# Fitting a nanobody to octopus profilin

An arginine on one strand of octopus profilin, an actin-binding protein, is the landmark of this site. Around it lie a valine, a tyrosine and a helix bearing several acidic side chains.

Target sequence: MENPLMILQEILMKTQHVQQAAIVDARSNMVKASSIGFTLDYEALANFQFAFKNPMLIRERGLEYNKMLYTVVRAEPDVVYAKLDKRGIVLVKTNTFIVVATYIEGMYPSVCVEAVERLADYLKFKNK

Starting nanobody: QVQLVESGGGLVQAGGSLRLSCAASGRSLSRFDTGWFRQAPGKERESVAAIRRSDGSTHYADSVKGRFTISRDNSKNTVYLQMNSLKPEDTAVYYCAATYGEFTELTEEIDYWGQGTQVTVSS

Predicted structure:
């Protein structure tokens, strides 16, 4: 991936239906790019990895992020969508990356999901 | 963005059959759980049938089990509802629906709706 910040801005942030976003190395949890002010600490990234490995469990327990418990509305080994009232978290894992995006009140969840899926598709077609 | 367009509704006598189609454009239906809802006059919209994207498993409302069959043809980007042994109680506007989230009984989780197609079953 030649310019992860540019790709994040062009595919995700330009929609205006993504509050914050990041591209994370799926193996190391190293953040390759993130929107301004988006902080993903060790605990958040560990929880995301746990969710991908335990989709059935996370569907029942929910996804903890930033000390709040989100209801999981879809969980598969490479996809987790979670909601809390009018905010949400979208996680998509490729072979080499995790794409993270959030949305808040006033944003359309479906536009956010579509943007993340398009970015993940782009990454998959680039090999990884 | 996906657009859903239903077809196949109409007037049919009780005991008859209809096949509804829902053609999707903009994105592949393989990215969605899809289903059919219906709304009779004066009633709330209710789930009729759904098909899961991942394994193609299906779910039906008790009132239509054994009579209705949902299916998906990904090559045509289309979901179908085969309705057999129709009853006057099946009279409703039928809506195609798609969601990025996992299918549940909660209709508020639907991301996209079709315009609806009228099904009228006469005695």
């Amino acid at each position: 991936m030649e310019n992860p910040l540019m790709i994040l801005q062009e595919i995700l942030m330009k929609t205006q239906h993504v509050q914050q976003a990041a591209i994370v190395d799926a193996r190391s949890n190293m953040v390759k790019a993130s929107s301004i002010g988006f902080t993903l600490d060790y605990e958040a990234l560990a929880n995301f990895q746990f969710a991908f490995k335990n989709p059935m469990l996370i569907r029942e327990r929910g996804l903890e992020y930033n000390k709040m418990l989100y209801t999981v509305v879809r969980a598969e080994p490479d996809v987790v969508y979670a909601k809390l009232d009018k905010r949400g978290i979208v996680l998509v894992k490729t072979n080499t990356f995790i794409v993270v995006a959030t949305y808040i009140e006033g944003m359309y969840p479906s536009v956010c999901v579509e943007a993340v899926e398009r970015l993940a598709d782009y990454l998959k077609f680039k090999n990884k | 963005q996906v657009q859903l367009v239903e077809s196949g509704g109409g007037l049919v006598q009780a005991g008859g059959s209809l096949r509804l189609s829902c053609a999707a454009s903009g994105r592949s239906l393989s990215r969605f759980d899809t289903g059919w809802f219906r709304q009779a006059p004066g009633k709330e919209r209710e789930s009729v049938a759904a098909i899961r994207r991942s394994d193609g498993s299906t779910h039906y409302a008790d009132s239509v089990k054994g009579r209705f069959t949902i299916s998906r043809d990904n090559s045509k980007n289309t979901v179908y509802l085969q309705m057999n042994s129709l009853k006057p109680e099946d009279t409703a506007v039928y809506y195609c629906a798609a969601t990025y989230g996992e299918f549940t009984e909660l209709t508020e989780e639907i991301d996209y709706w079709g315009q609806g197609t009228q099904v009228t079953v006469s005695s």

Every structure and verdict here comes from computation, and none from a laboratory measurement. Residues are numbered sequentially along each chain, without an antibody scheme.

At the start, the binder's CDR1 arginines face the target's helical Glu117 and Asp121, CDR2 sits near the target's Arg74, and CDR3 spans both strands and helix. Each trial mutates the best binder so far, called the incumbent.

## 1. What does E102Q do in CDR3?

The mutation is predicted to be damaging, and the starting design stays. The binder's Glu102 forms a salt bridge with the target's Arg59 and a backbone-to-backbone hydrogen bond with its Val73. With glutamine, no reliable pose emerges. Since the amide keeps roughly the same shape, the missing charge is the likely cause.

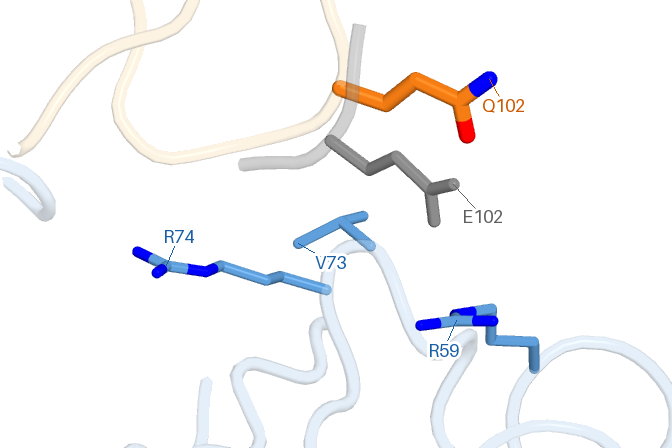
E102Q beside target Arg59, Val73 and Arg74, with the old side chain gray, the new one orange and target residues blue. Dashes in these pictures mark polar contacts in a single prediction; the text goes by what most predictions agree on, which may be fewer bonds.

## 2. How does R31Q fare in CDR1?

It is predicted to be severely damaging and is dropped. The binder's Arg31 pairs with both Glu117 and Asp121 on the target helix, whereas the glutamine variant cannot be placed with confidence. A shorter, neutral side chain presumably cannot replace a cation that spans two acids.

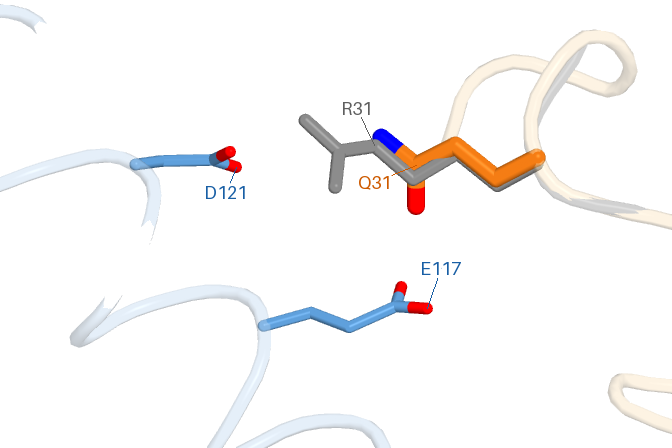
R31Q, laid onto the earlier design's pose, with target Glu117 and Asp121.

## 3. What comes of pairing G101F with D111N?

This CDR3 pair is predicted to be strongly advantageous and gives a new incumbent. The binder's Gly101 only grazes the target. Phe101 rests against the target's Val73, Tyr81 and Pro109, and its backbone hydrogen-bonds to Arg74. Asn111 lies against the target's Ser110, as the aspartate does.

Elsewhere, the binder's Glu102 gains packing with target Val73 and Arg74, its Tyr100 leaves target Tyr81, and its Gln1 loses a hydrogen bond to target Glu114. Covering a hydrophobic patch with a ring plausibly explains the gain, but neither mutation is tested alone.

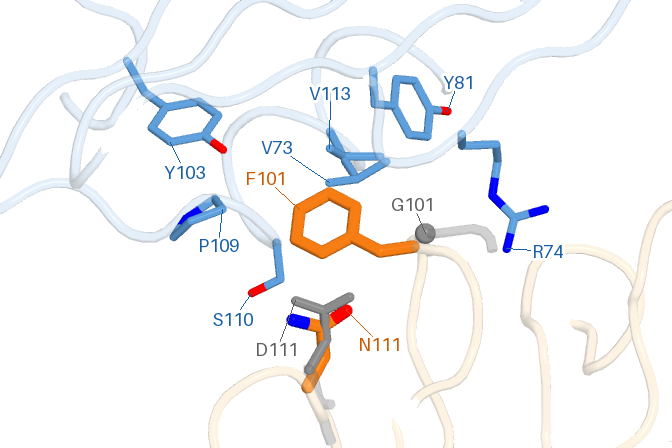
G101F and D111N with target Val73, Arg74, Tyr81, Pro109 and Ser110.

## 4. What happens with S54T and E102R?

Together they are predicted to be highly damaging, so the incumbent stands. In CDR2, Ser54 merely brushes the target's Glu76, while Glu102 in CDR3 pairs with the target's Arg59. The variant has no dependable pose. Setting one arginine opposite another probably causes repulsion, although the threonine may contribute.

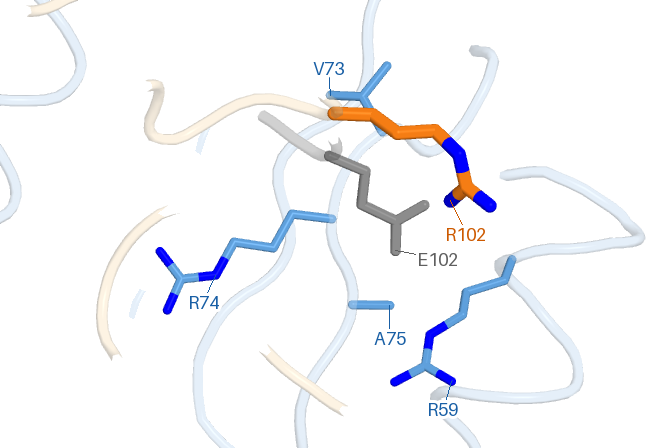
E102R with target Arg59, Val73, Arg74 and Ala75.

## 5. What is the effect of Y100F in CDR3?

Removing this one hydroxyl is predicted to be severely damaging, and tyrosine stays. The binder's Tyr100 lies along the target's Ser110, Val113, Glu114 and Glu117 and hydrogen-bonds to Glu114. Phe100 keeps a backbone bond to target Arg74 and most of the packing, but loses the Glu114 bond and the Ser110 contact. The hydroxyl appears to fix the ring against the helix.

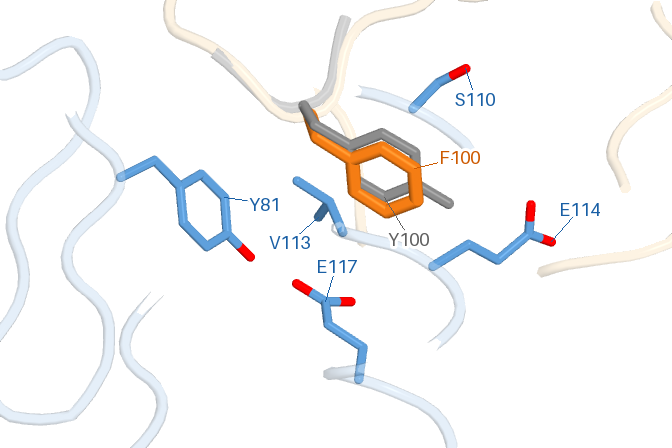
Y100F with target Tyr81, Ser110, Val113, Glu114 and Glu117.

## 6. How does the design respond to S28T and F32Y?

These CDR1 mutations are predicted to be very damaging and are discarded. Neither position touches the target steadily, before or after. The binder's Tyr100 loses its hydrogen bond to target Glu114, while its Gln1 regains one. A change in loop shape is possible, but direct contacts do not explain the result.

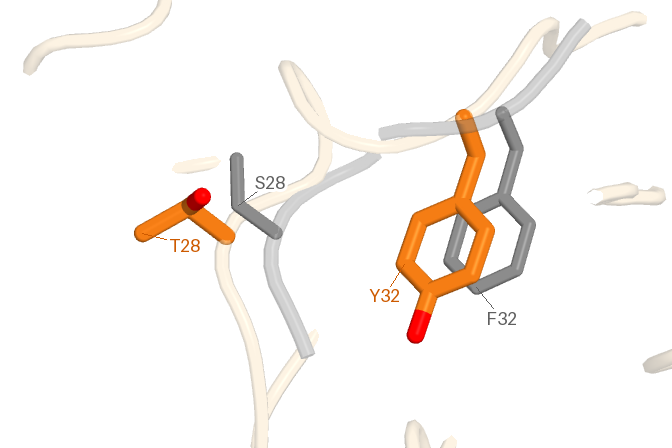
S28T and F32Y, with no target residue near enough to draw.

## 7. Where do Y100Q and F101E lead?

Replacing both CDR3 rings is predicted to be strongly damaging, and the incumbent holds. Gln100 touches the target's Ser110 and Val113 and bonds to the Ser110 backbone, but lacks the tyrosine's contacts with Arg74, Glu114 and Glu117. Glu101 keeps target Val73 and pairs with Lys83, while giving up Tyr81, Pro109 and the bond to Arg74.

The pose shifts, and the binder's Arg31, Asp33 and Arg53 lose salt bridges to target Glu117, Arg74 and Glu76, respectively. The new polar contacts seem a poor exchange for aromatic packing.

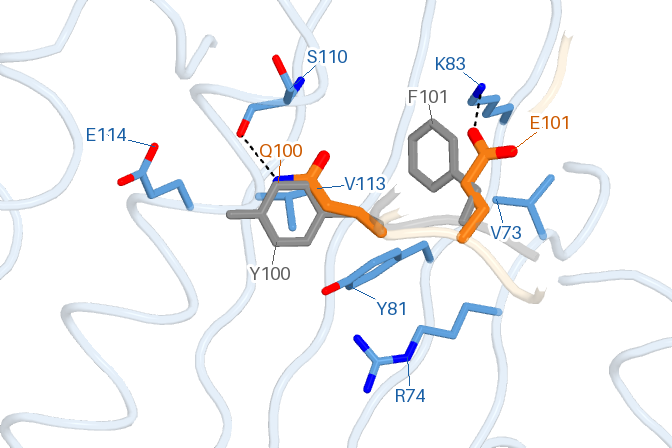
Y100Q and F101E with target Val73, Tyr81, Lys83, Ser110 and Val113.

## 8. What if Y100F comes with E102F?

The combination is predicted to be severely damaging and is set aside. No trustworthy pose remains. The binder lacks both the hydroxyl that bonds to target Glu114 and the acid that pairs with target Arg59. Earlier trials suggest that each loss matters, though their shares here are unknown.

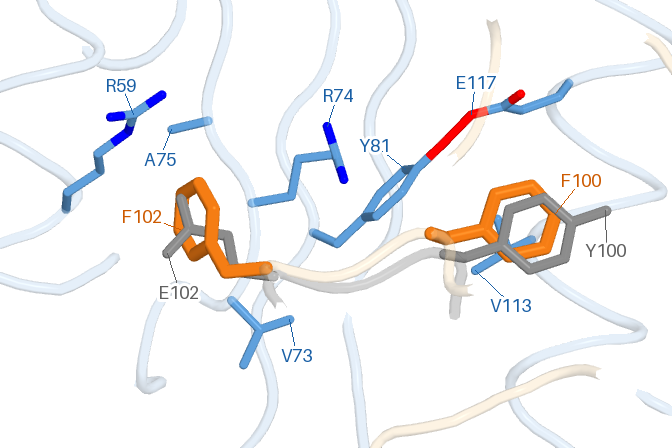
Y100F and E102F with target Arg59, Val73, Arg74, Val113 and Glu117.

## 9. How do R53F and Y100L turn out?

They are predicted to be highly damaging, and neither is kept. In the incumbent, Arg53 of CDR2 lies against the target's Arg74 despite their like charges, and forms salt bridges with its Glu76 and Glu117. Phenylalanine cannot pair with those acids, and leucine lacks the ring and hydroxyl of the binder's Tyr100. Either loss could explain why the variant finds no convincing pose.

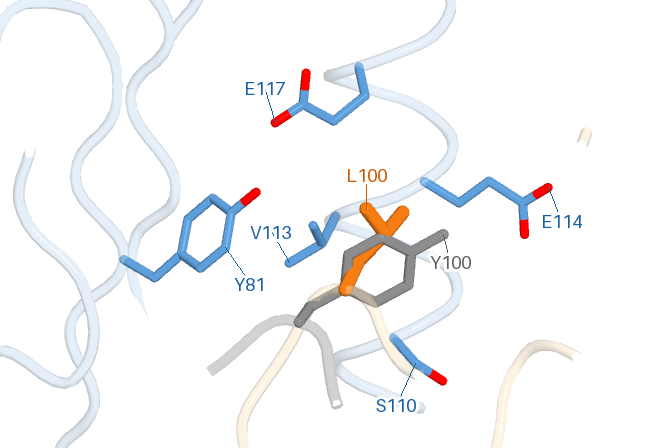
Y100L with target Tyr81, Ser110, Val113, Glu114 and Glu117.

## 10. What follows from S54Y and F101I?

This pair is predicted to be very damaging, leaving the incumbent in place. The variant's placement is uncertain. Branched isoleucine may cover the target's Val73, Tyr81 and Pro109 less well than a flat ring, or tyrosine may crowd CDR2 near the target's Glu76. The trial cannot separate the two.

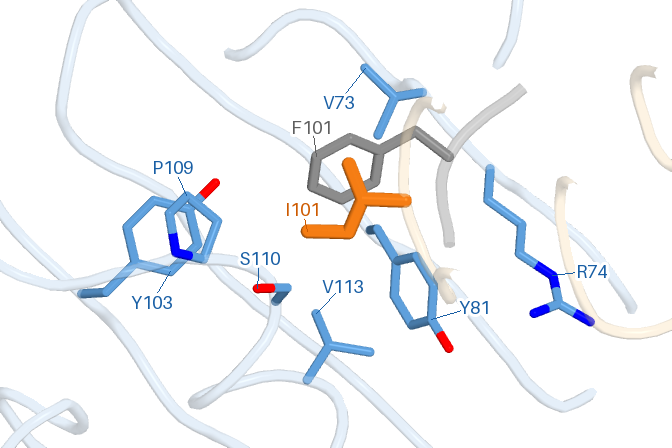
F101I with target Val73, Arg74, Tyr81 and Pro109.

## 11. What does E109D change in CDR3?

The shorter acid is predicted to be advantageous and joins the incumbent. The binder's Asp109 forms a salt bridge with the target's Lys83, just as glutamate does, so the contacts alone do not account for the gain. One possibility is that a less flexible side chain holds the same pairing at lower cost.

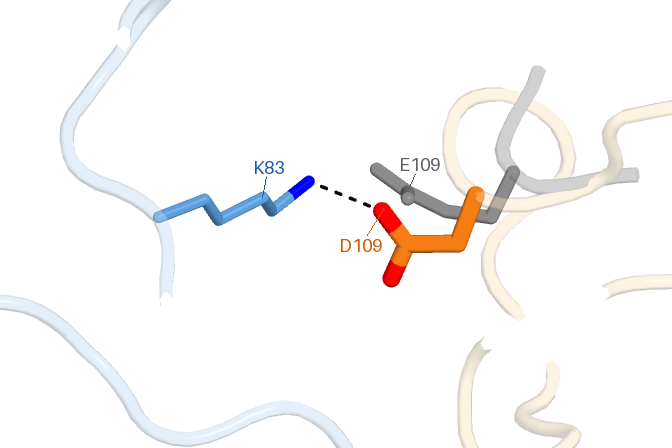
E109D with target Lys83.

## 12. How do R31K and N111D compare with the incumbent?

They are predicted to be strongly damaging and are not adopted. Lys31 in CDR1 still pairs with the target's Glu117 and Asp121, but sits near its like-charged Lys124. Asp111 in CDR3 still touches target Ser110. Meanwhile, the binder's Arg27 switches from target Glu117 to Asp121, and its Tyr100 loses packing with target Ser110 and Glu117.

Lysine may seat the loop differently from arginine, or the restored acid may be unwelcome near an acidic helix.

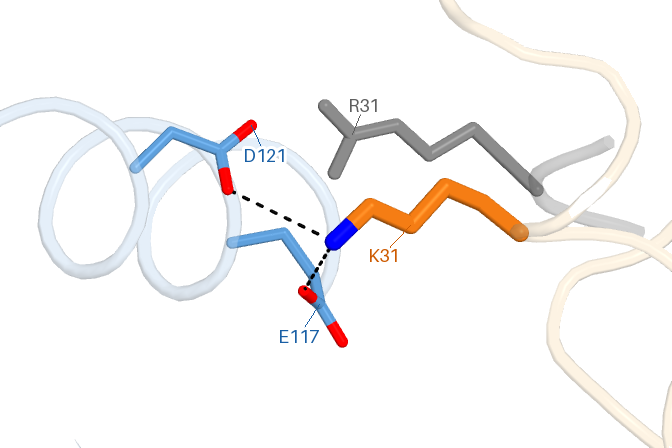
R31K with target Glu117 and Asp121.

## 13. What does R52S do in CDR2?

On its own, it is predicted to be severely damaging, so the incumbent is unchanged. Neither side chain makes lasting contact with the target, which suggests an indirect effect. The binder's Arg27 trades target Glu114 and Glu117 for Asp121, its Tyr100 leaves target Ser110, and its Phe101 picks up target Lys83 and Val113.

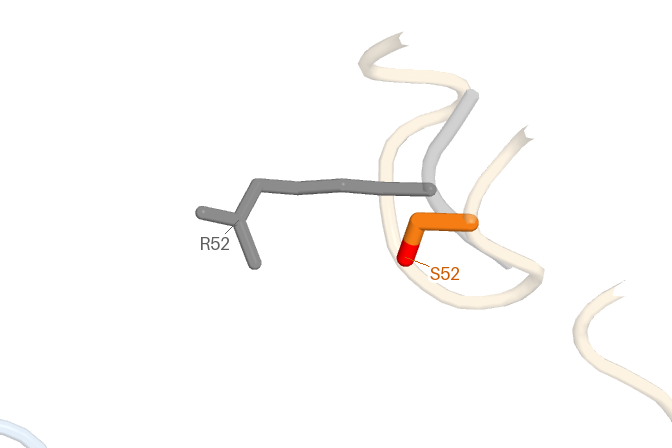
R52S, with no target residue within drawing range.

## 14. What results from S54M with Y112I?

The pair is predicted to be highly damaging and goes no further. Met54 in CDR2 settles against the target's Glu76. In CDR3, however, Ile112 loses the tyrosine's packing with target Ser110 and its hydrogen bond to Glu114, and the binder's Tyr100 loses its bond to that same acid. Those losses probably outweigh the added contact.

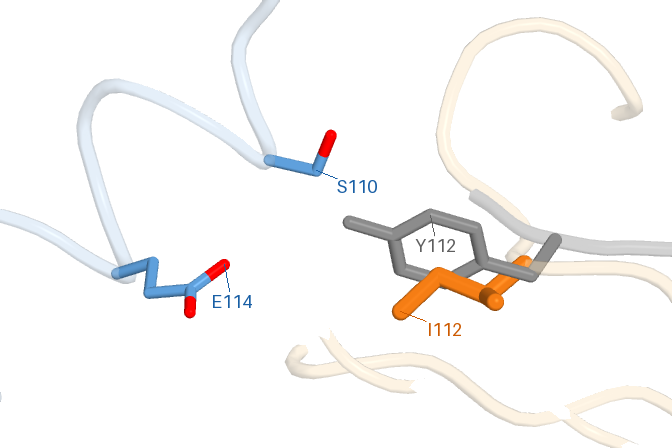
Y112I with target Ser110 and Glu114.

## 15. How does the binder take D33E and R53D?

These mutations are predicted to be very damaging, and both are rejected. Asp33 in CDR1 pairs with the target's Arg74, and Arg53 in CDR2 with its Glu76. The variant yields no credible pose. Asp53 would put a negative charge near that glutamate, and the longer Glu33 might misalign its own salt bridge.

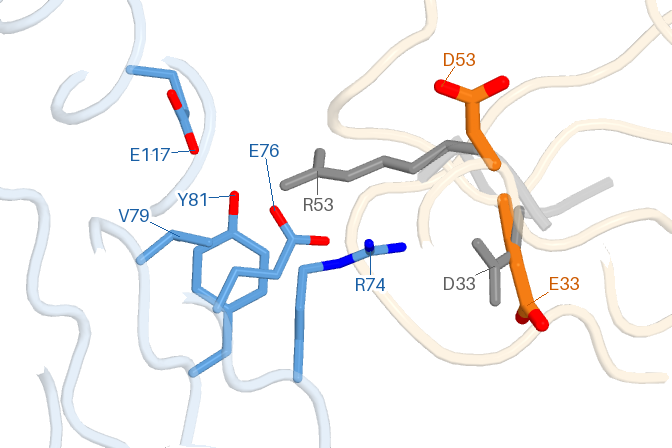
R53D and D33E with target Arg74, Glu76 and Glu117.

## 16. What happens when R52S is joined by F103W?

The combination is predicted to be advantageous, and both mutations are carried forward. Neither position 52 in CDR2 nor 103 in CDR3 holds a steady target contact, before or after. The binder's Glu102 gains a hydrogen bond to the backbone of target Ala75, while its Tyr112 stops packing against target Ser110.

Because R52S alone fares badly in the same incumbent, tryptophan makes the difference when Ser52 is present. It may support the loops by filling space that the arginine vacates, but F103W is never tested alone.

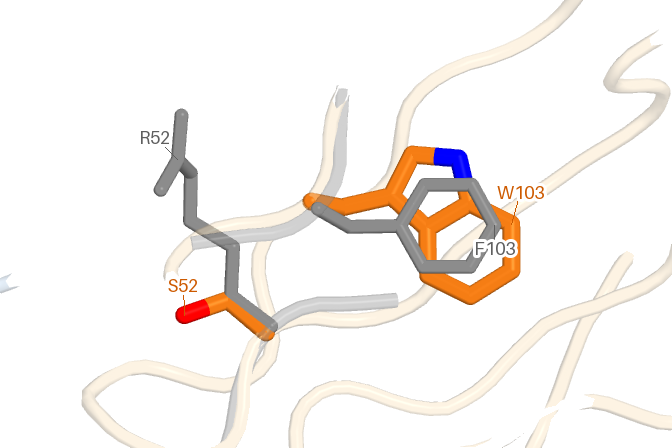
R52S and F103W, with no target residue close enough to show.

## Which design comes out best?

The design from trial 16 carries R52S, G101F, F103W, E109D and D111N. Together these are predicted to be strongly advantageous over the start, and the interface is modelled with confidence.

Final nanobody: QVQLVESGGGLVQAGGSLRLSCAASGRSLSRFDTGWFRQAPGKERESVAAISRSDGSTHYADSVKGRFTISRDNSKNTVYLQMNSLKPEDTAVYYCAATYFEWTELTEDINYWGQGTQVTVSS

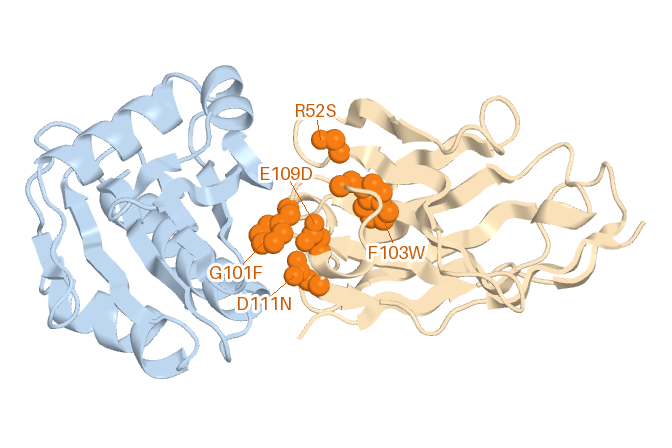
The final complex, with the target pale blue, the binder pale orange and side chains that differ from the start as orange spheres.

## What does this target want from a binder?

The predictions favor a CDR3 core of two rings and an acid. Position 100 suits tyrosine, whose ring follows the target helix and whose hydroxyl reaches Glu114. Phenylalanine at 101 covers target Val73 and Tyr81, and glutamate at 102 pairs with target Arg59. Backbone hydrogen bonds tie this stretch to the target's Val73 and Arg74.

Around that core, they favor matched charges: binder Arg27 and Arg31 against the acidic helix, Asp33 against target Arg74, Arg53 against target Glu76 and Glu117, and a short acid at 109 against target Lys83. The binder's Tyr112 adds a hydrogen bond to target Glu114.

The predictions argue against neutralizing binder positions 31 or 102 or removing the Tyr100 hydroxyl. Paired mutations also caution against reversing charges at 53 or 102 and replacing the rings at 101 or 112. Even loop positions that do not touch the target deserve care, since Ser52 is favored here only in the company of Trp103.